# Reshaping a nanobody interface against a Paraoerskovia marina protein

The starting design is a 115-residue nanobody (VHH) that sits against the strands and adjoining loops of its target, a pyridoxamine 5'-phosphate oxidase N-terminal domain-containing protein from Paraoerskovia marina. All structures and binding outcomes here come from computation, and none has been checked by experiment.

Target sequence: MTSQNTDLRDESFLALTTFRRSGEGVATPVWAARDPQVDGALVVVTDLHSGKVKRLRNNPTITLQPCDARGNVRGETVTGTAVVLDGTTPADEATRKAAHAALRKKYGWQARALDLASKFRRKQERTYLRLTLDDGQDATA

Starting nanobody: QVQLQESGGGLVQAGGSLRLSCAASGSPVSRATITWYRQAPGKQREWVATMTRRGRTHYASSVEGRFTLSRDNAKNTVYLQMNSLKPEDTAVYYCNLLRGSTQYWGQGTQVTVSS

Predicted structure:
């Protein structure tokens, strides 16, 4: 049993593993929120030019595991897939806005602090990922 | 111990078809993510196709529409049906089974497409 959370979707941090062309996994801690448009899915904000985005364009396979803010993993690993939400239609923009709102709702002032820091230091181009999980659960037990 | 055995490779004319098999032991394919990779001589290994535990499939753009994944749970085997083969599909094809955080690899099977 994990300590207080049994649903991956409610964890504060997840270790998201994406895969290089070789098959080598690269894990990074991420913030994730429940997808407001797709039941059971998660949304993640990331840098459009990150290694995660580059890897996912080649191989959509992911794993997720609960972790702390430093990336120390705990609990069971769940497999899934991810898509980069970088389309250019008005519907694609609405999807990104919904993902942003979901993340801001879950992470509150931390999300707003990150917005201010990126504006202050250097421009970051954001995109979002939609994660589809292979665990069959839509809600915590 | 999880083991994977690829089979079904061989020599085929361009435009032809082959079906690769990845037979697993030690883990049900229905509880794993199965991925095919390929590696041509002198090149980096590249992703080809993935079947998720729940049966969803994803394909590299270079093979989409020509390659099809399927699964036979009773035989604990995943298949890669390769149609309309091109010389650039020539490679060793590897099956990868992902269970949790652990990846398992087969030995590979050679596919050669003559022009």
């Amino acid at each position: 049993m994990t300590s207080q959370n049994t649903d991956l979707r409610d964890e504060s941090f997840l270790a998201l593993t994406t895969f290089r062309r070789s098959g080598e996994g690269v894990a990074t801690p991420v913030w994730a929120a429940r997808d407001p448009q797709v039941d059971g899915a998660l949304v993640v904000v990331t840098d459009l030019h990150s290694g995660k985005v580059k890897r996912l364009r080649n191989n959509p396979t992911i794993t997720l595991q609960p972790c702390d803010a430093r990336g120390n993993v705990r609990g069971e690993t769940v497999t899934g897939t991810a898509v980069v939400l970088d389309g250019t239609t008005p519907a694609d923009e609405a999807t990104r806005k919904a993902a942003h709102a979901a993340l801001r709702k879950k992470y509150g002032w931390q999300a707003r602090a990150l917005d201010l820091a990126s504006k202050f230091r250097r421009k970051q181009e954001r995109t979002y990922l939609r994660l589809t999980l292979d665990d069959g659960q839509d809600a915590t037990a | 111990q999880v083991q994977l055995q690829e089979s079904g490779g061989g020599l085929v004319q361009a435009g032809g078809s082959l079906r690769l098999s990845c037979a697993a032991s030690g883990s049900p394919v229905s509880r794993a993510t199965i991925t095919w990779y390929r590696q041509a001589p002198g090149k980096q290994r590249e992703w080809v196709a993935t079947m998720t535990r729940r049966g969803r499939t994803h394909y590299a753009s270079s093979v989409e529409g020509r390659f099809t994944l399927s699964r036979d749970n009773a035989k604990n085997t995943v298949y890669l049906q390769m149609n309309s083969l091109k010389p650039e599909d020539t490679a060793v094809y590897y099956c990868n089974l992902l269970r949790g955080s652990t990846q398992y690899w087969g030995q590979g099977t050679q596919v050669t497409v003559s022009s």

Residues are numbered sequentially along each chain, without an antibody numbering scheme.

The nanobody's framework supplies much of the contact. Tyr37, Arg45 and Trp105 meet the target around Ser22 and Gly23, while Trp47 lies against target Asn58, Asn59 and Pro60. Of the variable loops, CDR2 hydrogen-bonds to target Thr61 through Thr50, touches Pro60 and Thr81 through His58, and gathers Arg53, Arg54 and Arg56 around the target's Asp134. In CDR3, Leu98 and Gln103 rest against target Phe19.

Each trial mutates the reference, meaning the best design so far, and is compared with it. The starting design is the first reference.

## Trial 1: Position 52

Mutating Thr52 to Lys in CDR2 is predicted to weaken binding greatly. The threonine only grazes target Thr81 and Asp134, and the lysine variant cannot be placed reliably on the target. A positive charge near an aspartate might seem attractive, but this loop already carries several arginines, and another long cation may be hard to accommodate. The mutation is discarded.

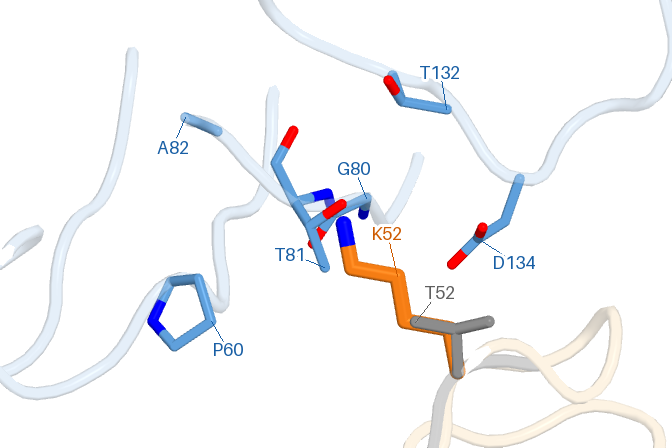
Thr52 to Lys, overlaid on the earlier design's pose near target Thr81 and Asp134, with the old side chain gray, the new one orange and target residues blue. Each close-up shows one of several predicted models, with close polar atoms joined by dashes; the text follows the consensus of the predictions, so the two can differ.

## Trial 2: Position 33

With Thr33 changed to Met in CDR1, the modelled interaction gets stronger. Threonine hardly reaches target Thr61, Thr79 and Asp134, whereas methionine lies against Phe19, Thr61 and Thr79. Its flexible, nonpolar chain probably suits the aromatic ring and threonine methyl groups of this strand surface. The gain comes even though the nanobody's Thr50 and Arg53 lose hydrogen bonds and Trp47 leaves target Asn58. The Met33 design becomes the reference.

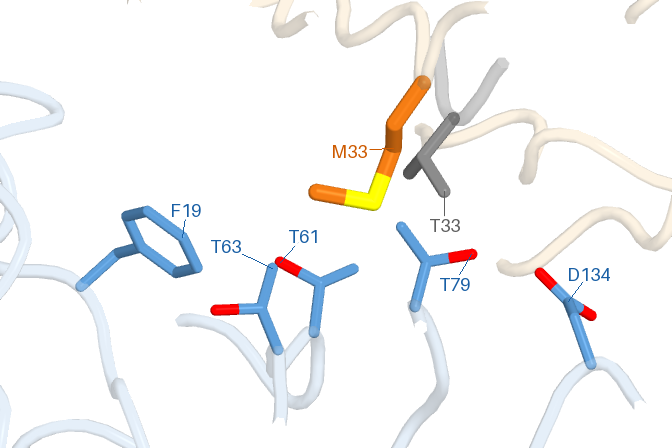
Thr33 to Met, with target Phe19, Thr61 and Thr79.

## Trial 3: Positions 50 and 98

Changing Thr50 to Ile in CDR2 and Leu98 to Phe in CDR3 leaves predicted binding about the same. Isoleucine rests on target Thr61 as threonine does. Phenylalanine keeps the contact with target Phe19 and spreads onto Thr61, Thr63 and Thr79, while the nanobody's Arg53 regains its bond to the Asp134 backbone. More contact does not necessarily make a better interface, and neither mutation is kept.

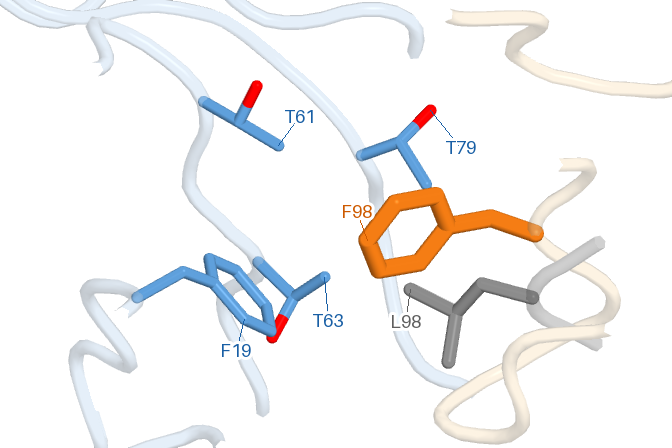
Leu98 to Phe, with target Phe19, Thr61, Thr63 and Thr79.

## Trial 4: Positions 33 and 58

The modelled interaction gets much weaker when Met33 becomes Tyr and His58, in CDR2, becomes Leu. Tyrosine hydrogen-bonds to the backbone of target Thr79 and Gly80 but gives up methionine's contact with Phe19. Leucine still touches target Thr81, although it has no polar group to offer that residue's hydroxyl. The nanobody's Tyr37 and Thr50 also lose packing. A rigid ring at 33 may shift the fit, but either mutation could be responsible, and both are dropped.

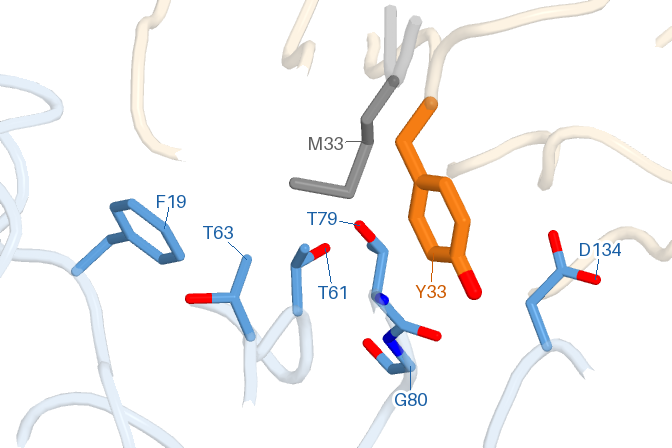
Met33 to Tyr, with target Phe19, Thr79, Gly80 and Asp134.

## Trial 5: Position 52

Replacing Thr52 with Trp is predicted to weaken binding. In the current reference, the threonine hydrogen-bonds to target Asp134. Tryptophan lies against Gly80, Thr81 and Asp134 without that bond, and nearby Thr50 of the nanobody loses its packing against target Thr61. In these surroundings, the larger surface apparently fails to repay what is lost. The reference keeps Thr52.

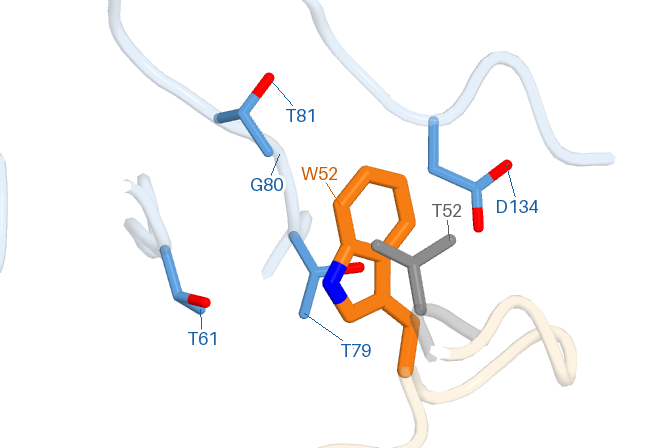
Thr52 to Trp, with target Gly80, Thr81 and Asp134.

## Trial 6: Position 53

Arg53 to Glu, in CDR2, makes little difference to predicted binding. The arginine only brushes target Thr79, Asp134 and Gln137, and the glutamate bonds to Asp134 through its own backbone. Tolerance of a charge reversal so near an aspartate suggests that this side chain's charge contributes little here. The mutation is not adopted.

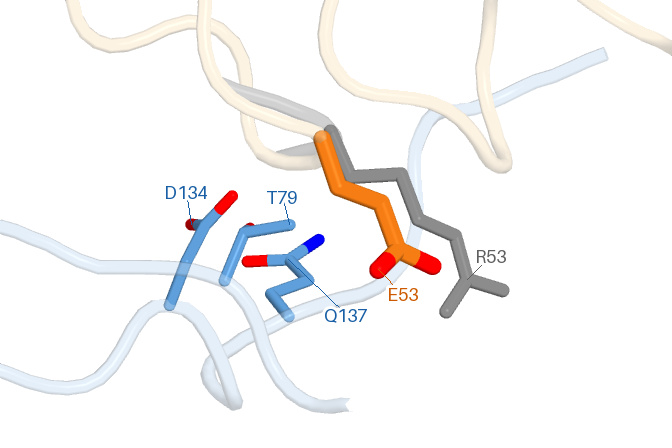
Arg53 to Glu, with target Thr79, Asp134 and Gln137.

## Trial 7: Position 100

When Gly100 in CDR3 becomes Tyr, the modelled interaction is essentially unchanged. Both residues merely skim target Thr77, so the added ring seems to find little to cover at this edge of the interface. Neighbouring Ser101 gains a hydrogen bond to target Gln65 without evident benefit. Gly100 stays.

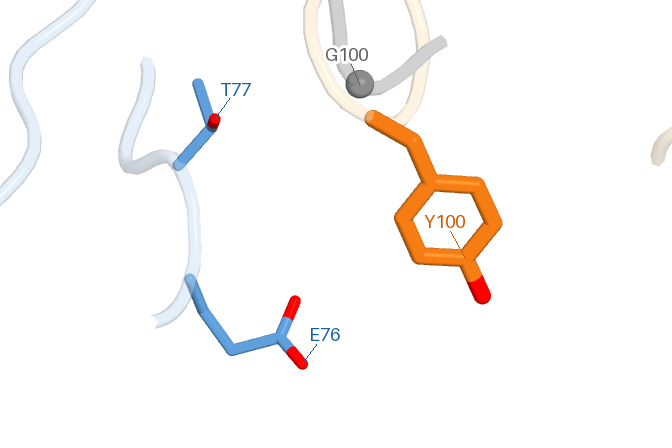
Gly100 to Tyr, with target Glu76 and Thr77.

## Trial 8: Positions 53, 54 and 98

Together, Arg53 to Leu, Arg54 to Asn and Leu98 to Pro are predicted to weaken binding sharply. Leu53 and Asn54 both touch target Asp134, but the contact between Arg54 and target Asp135 disappears. Pro98 still meets target Phe19. Removing both arginines may leave CDR2 poorly matched to an acidic loop, while proline may distort the CDR3 backbone. These effects cannot be separated, and the reference stands.

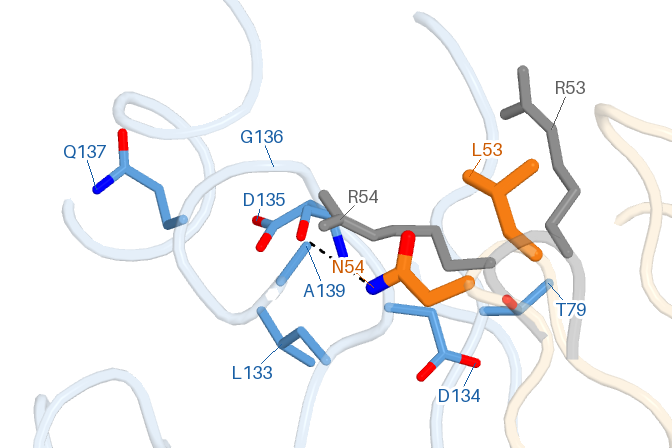
Arg53 to Leu and Arg54 to Asn, with target Asp134, Asp135 and Gln137.

## Trial 9: Positions 31, 33 and 98

Combining Arg31 to Leu in CDR1 with Met33 to Thr and Leu98 to Phe makes the modelled interaction far weaker. No dependable bound arrangement emerges. Arg31 has no lasting target contact to lose, but restoring Thr33 removes the methionine that covers target Phe19, Thr61 and Thr79. That probably explains only part of the result, since the starting design docks with Thr33. All three mutations are discarded.

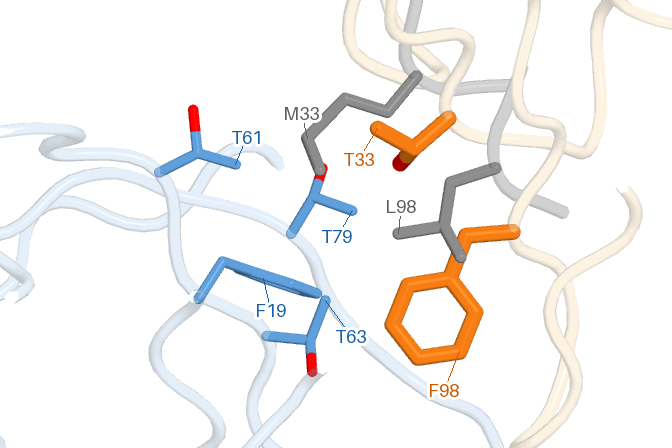
Met33 to Thr and Leu98 to Phe, with target Phe19, Thr61, Thr63 and Thr79.

## Trial 10: Position 98

On its own, Leu98 to Phe has no appreciable effect on predicted binding. The ring preserves leucine's contact with target Phe19 and adds Thr63, so the site appears to accept a larger hydrophobic group without rewarding it. This also suggests that Phe98 alone does not cause the loss in trial 9. Leu98 remains in the reference.

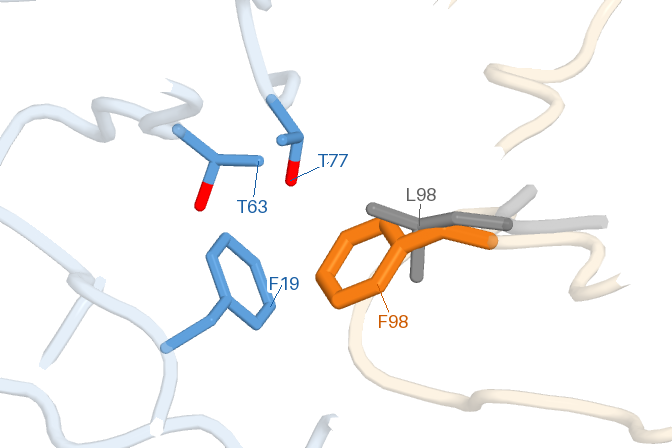
Leu98 to Phe, with target Phe19, Thr63 and Thr77.

## Trial 11: Position 54

The modelled interaction holds steady when Arg54 is exchanged for Lys. Arginine lies along target Asp134 and Asp135. Lysine loses Asp135 but stays against Asp134 and bonds to it through its own backbone. Either long, positive side chain seems adequate beside this acidic loop, and the reference is unchanged.

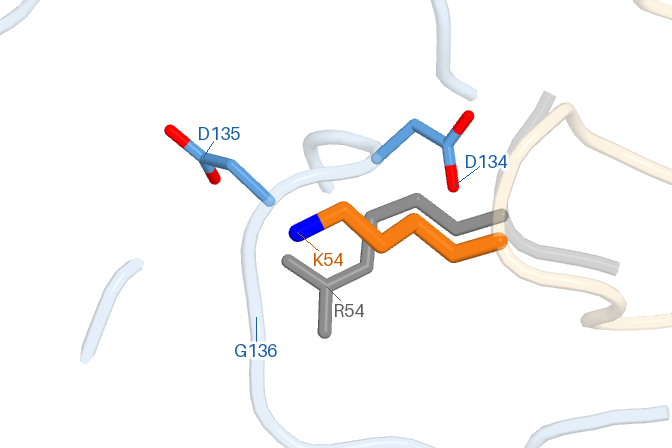
Arg54 to Lys, with target Asp134, Asp135 and Gly136.

## Trial 12: Positions 52 and 103

Pairing Thr52 to Asn with Gln103 to Lys, in CDR3, is predicted to weaken binding substantially. Asparagine preserves the hydrogen bond to target Asp134 and adds one to Thr79. Lysine keeps glutamine's bond to the target's Gly23 backbone and also touches Phe19 and Glu24. The nanobody's Arg54 loses its packing against Asp134, but the contacts otherwise look favorable and do not explain so large a decline. Neither mutation is carried forward.

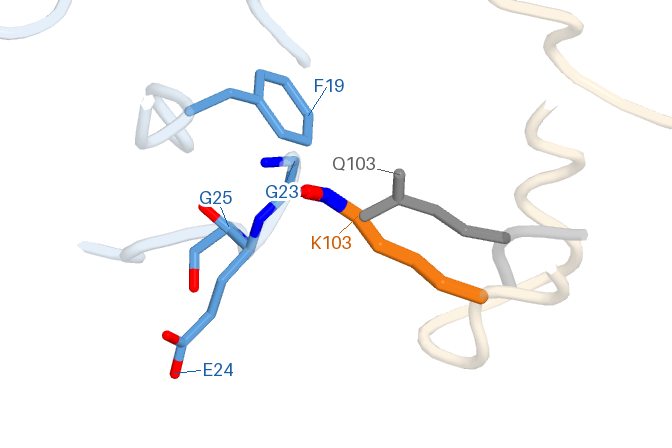
Gln103 to Lys, with target Phe19, Gly23 and Glu24.

## Trial 13: Positions 50, 52 and 98

With Thr50 to His, Thr52 to Trp and Leu98 to Ile, the modelled interaction gets stronger. Where Thr50 only rests on target Thr61, histidine contacts and hydrogen-bonds to both Thr61 and Thr81. Tryptophan gives up threonine's bond to target Asp134, but bonds to Thr81 and spreads across Gly80, Thr132, Leu133, Asp134 and Asp138. Ile98 maintains the contact with target Phe19. The nanobody's Trp47 and Arg53 also gain bonds, to Thr61 and the Asp134 backbone respectively.

Trp52 alone is unfavorable in trial 5, so its value evidently depends on the accompanying mutations. Nearby His50 is the plausible partner, perhaps settling the loop so that the tryptophan fits, although a role for Ile98 cannot be excluded. All three enter the new reference.

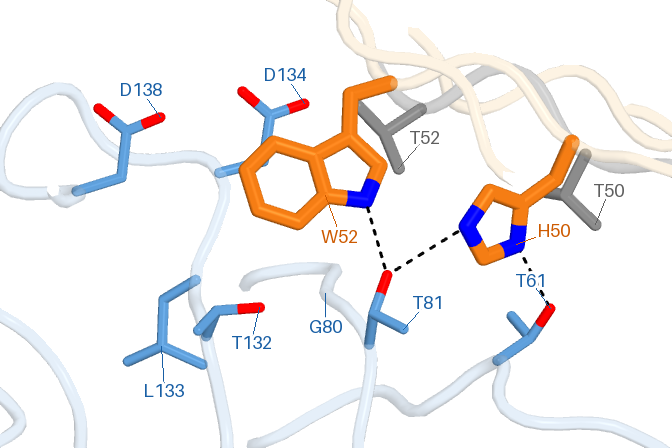
Thr52 to Trp and Thr50 to His, with target Thr61, Gly80, Thr81, Thr132 and Asp134.

## Trial 14: Position 52

A large drop in predicted binding follows the mutation of Trp52 to Val. Valine reaches only target Asp134, losing the hydrogen bond to Thr81 and the coverage of Gly80, Thr132, Leu133 and Asp138. This single change shows how much the current reference relies on tryptophan, probably for both its broad ring and its hydrogen-bond donor. Trp52 is retained.

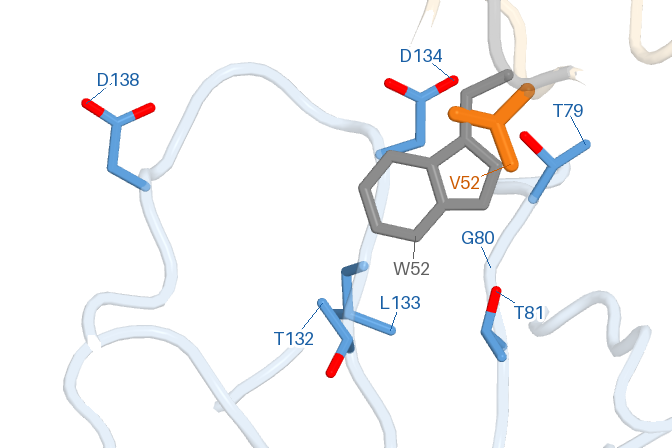
Trp52 to Val, with target Gly80, Thr81, Thr132, Leu133 and Asp134.

## Trial 15: Positions 54, 58 and 98

Mutating Arg54 to Asn, His58 to Lys and Ile98 to Leu is predicted to weaken binding severely. In the reference, Arg54 meets target Asp134 and Gly136, His58 meets Thr81 and Ile98 meets Phe19. The variant has no trustworthy placement to compare with these. Because leucine serves at 98 in earlier references, the CDR2 mutations are the likelier cause, though this is not isolated. The set is rejected.

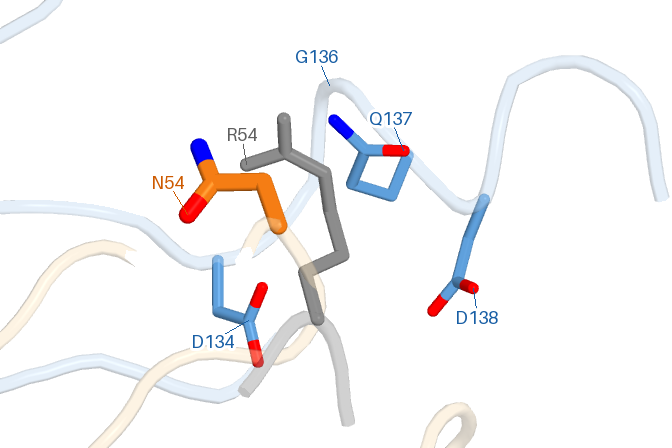
Arg54 to Asn, with target Asp134, Gly136 and Asp138.

## Trial 16: Positions 30 and 34

Ser30 to Asn and Ile34 to Ser, both in CDR1, are together predicted to strengthen binding. Neither position makes persistent contact with the target, before or after. Elsewhere, the nanobody's His50 gains packing against target Pro60, and Ser101 forms a hydrogen bond to target Thr77. The effect is presumably indirect, perhaps a change in how the loops sit, and cannot be assigned to either mutation. This design becomes the reference.

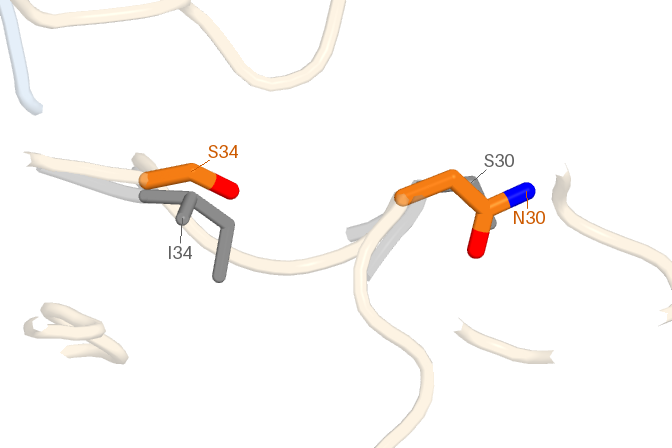
Ser30 to Asn and Ile34 to Ser, with no target residue near enough to be drawn.

## Trial 17: Positions 52, 53 and 54

The modelled interaction gets considerably weaker with Trp52 to Tyr, Arg53 to Tyr and Arg54 to Pro. Tyr52 keeps a hydrogen bond to target Thr81 but no longer reaches Thr132 or Leu133. Tyr53 touches target Asp134 without arginine's hydrogen bonds, and Pro54 loses the contacts with Asp134 and Gly136. The nanobody's Ser101 also releases target Thr77. These combined losses plausibly account for the decline, and none of the mutations is kept.

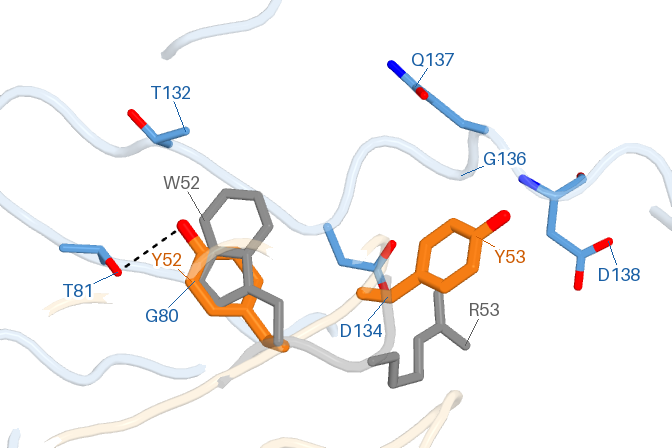
Trp52 to Tyr and Arg53 to Tyr, with target Gly80, Thr81, Thr132 and Asp134.

## Trial 18: Positions 58 and 100

Changing His58 to Gly and Gly100 to Asn is predicted to weaken binding markedly. Glycine removes the ring that lies against target Thr81 and hydrogen-bonds to it, while Asn100 remains at the margin, near target Thr77. The nanobody's Met33 and Trp47 lose interactions with target Thr61, and Tyr37 loses Gly23 while gaining packing against Asn59. Since position 100 tolerates tyrosine in trial 7, losing His58 is the more likely cause, though it is not tested alone. The reference stands.

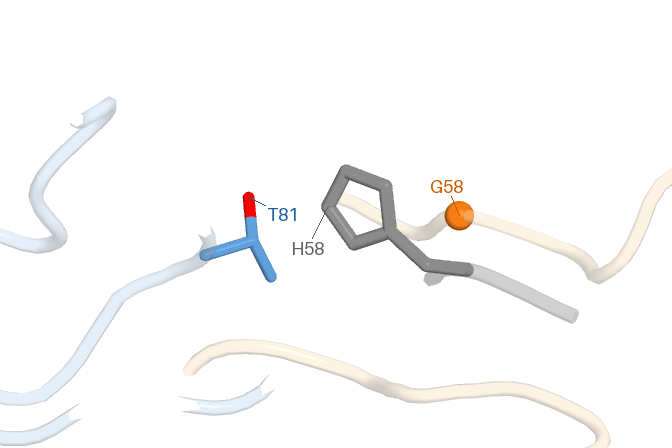
His58 to Gly, with target Thr81.

## The final design

The best design overall is the one from trial 16, carrying Asn30, Met33, Ser34, His50, Trp52 and Ile98. It is predicted to bind far more strongly than the starting nanobody, and its interface is modelled with confidence.

Final nanobody: QVQLQESGGGLVQAGGSLRLSCAASGSPVNRAMSTWYRQAPGKQREWVAHMWRRGRTHYASSVEGRFTLSRDNAKNTVYLQMNSLKPEDTAVYYCNLIRGSTQYWGQGTQVTVSS

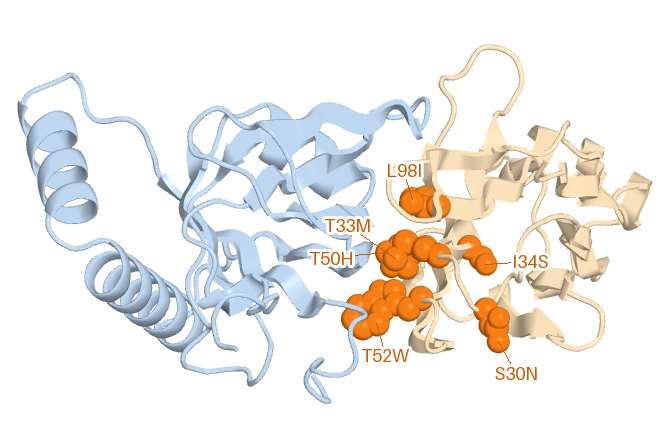
The whole final complex, with the target pale blue, the nanobody pale orange and side chains that differ from the start as orange spheres.

## What this target wants from a binder

The predictions favor close coverage of the target's threonine-rich strands. At nanobody position 33, flexible, nonpolar methionine improves on threonine and ends up against target Thr61, Thr79 and Gly80. At 50, 52 and 58, the favored side chains are rings that both pack and hydrogen-bond: His50, Trp52 and His58 all bond to target Thr81. Tryptophan is favored in the company of His50 and Ile98, so these are best carried together.

Beside the target's acidic loop, the models accept arginine or lysine at 54, and Arg56 forms a salt bridge with target Asp138. Charge seems less important at 53. Against target Phe19, a hydrophobic residue at 98 serves, with no predicted gain from enlarging leucine to phenylalanine. Gln103 and the framework residues Tyr37, Arg45, Trp47 and Trp105 complete the interface, although those framework positions are never varied. Asn30 and Ser34 help as a pair without a direct contact.

The predictions argue most directly against lysine at 52 and against shrinking an established Trp52 to valine. Variants that replace Met33 or His58, remove the positive charge at 54, or introduce proline into the contacting loops also fare poorly, though always alongside other mutations.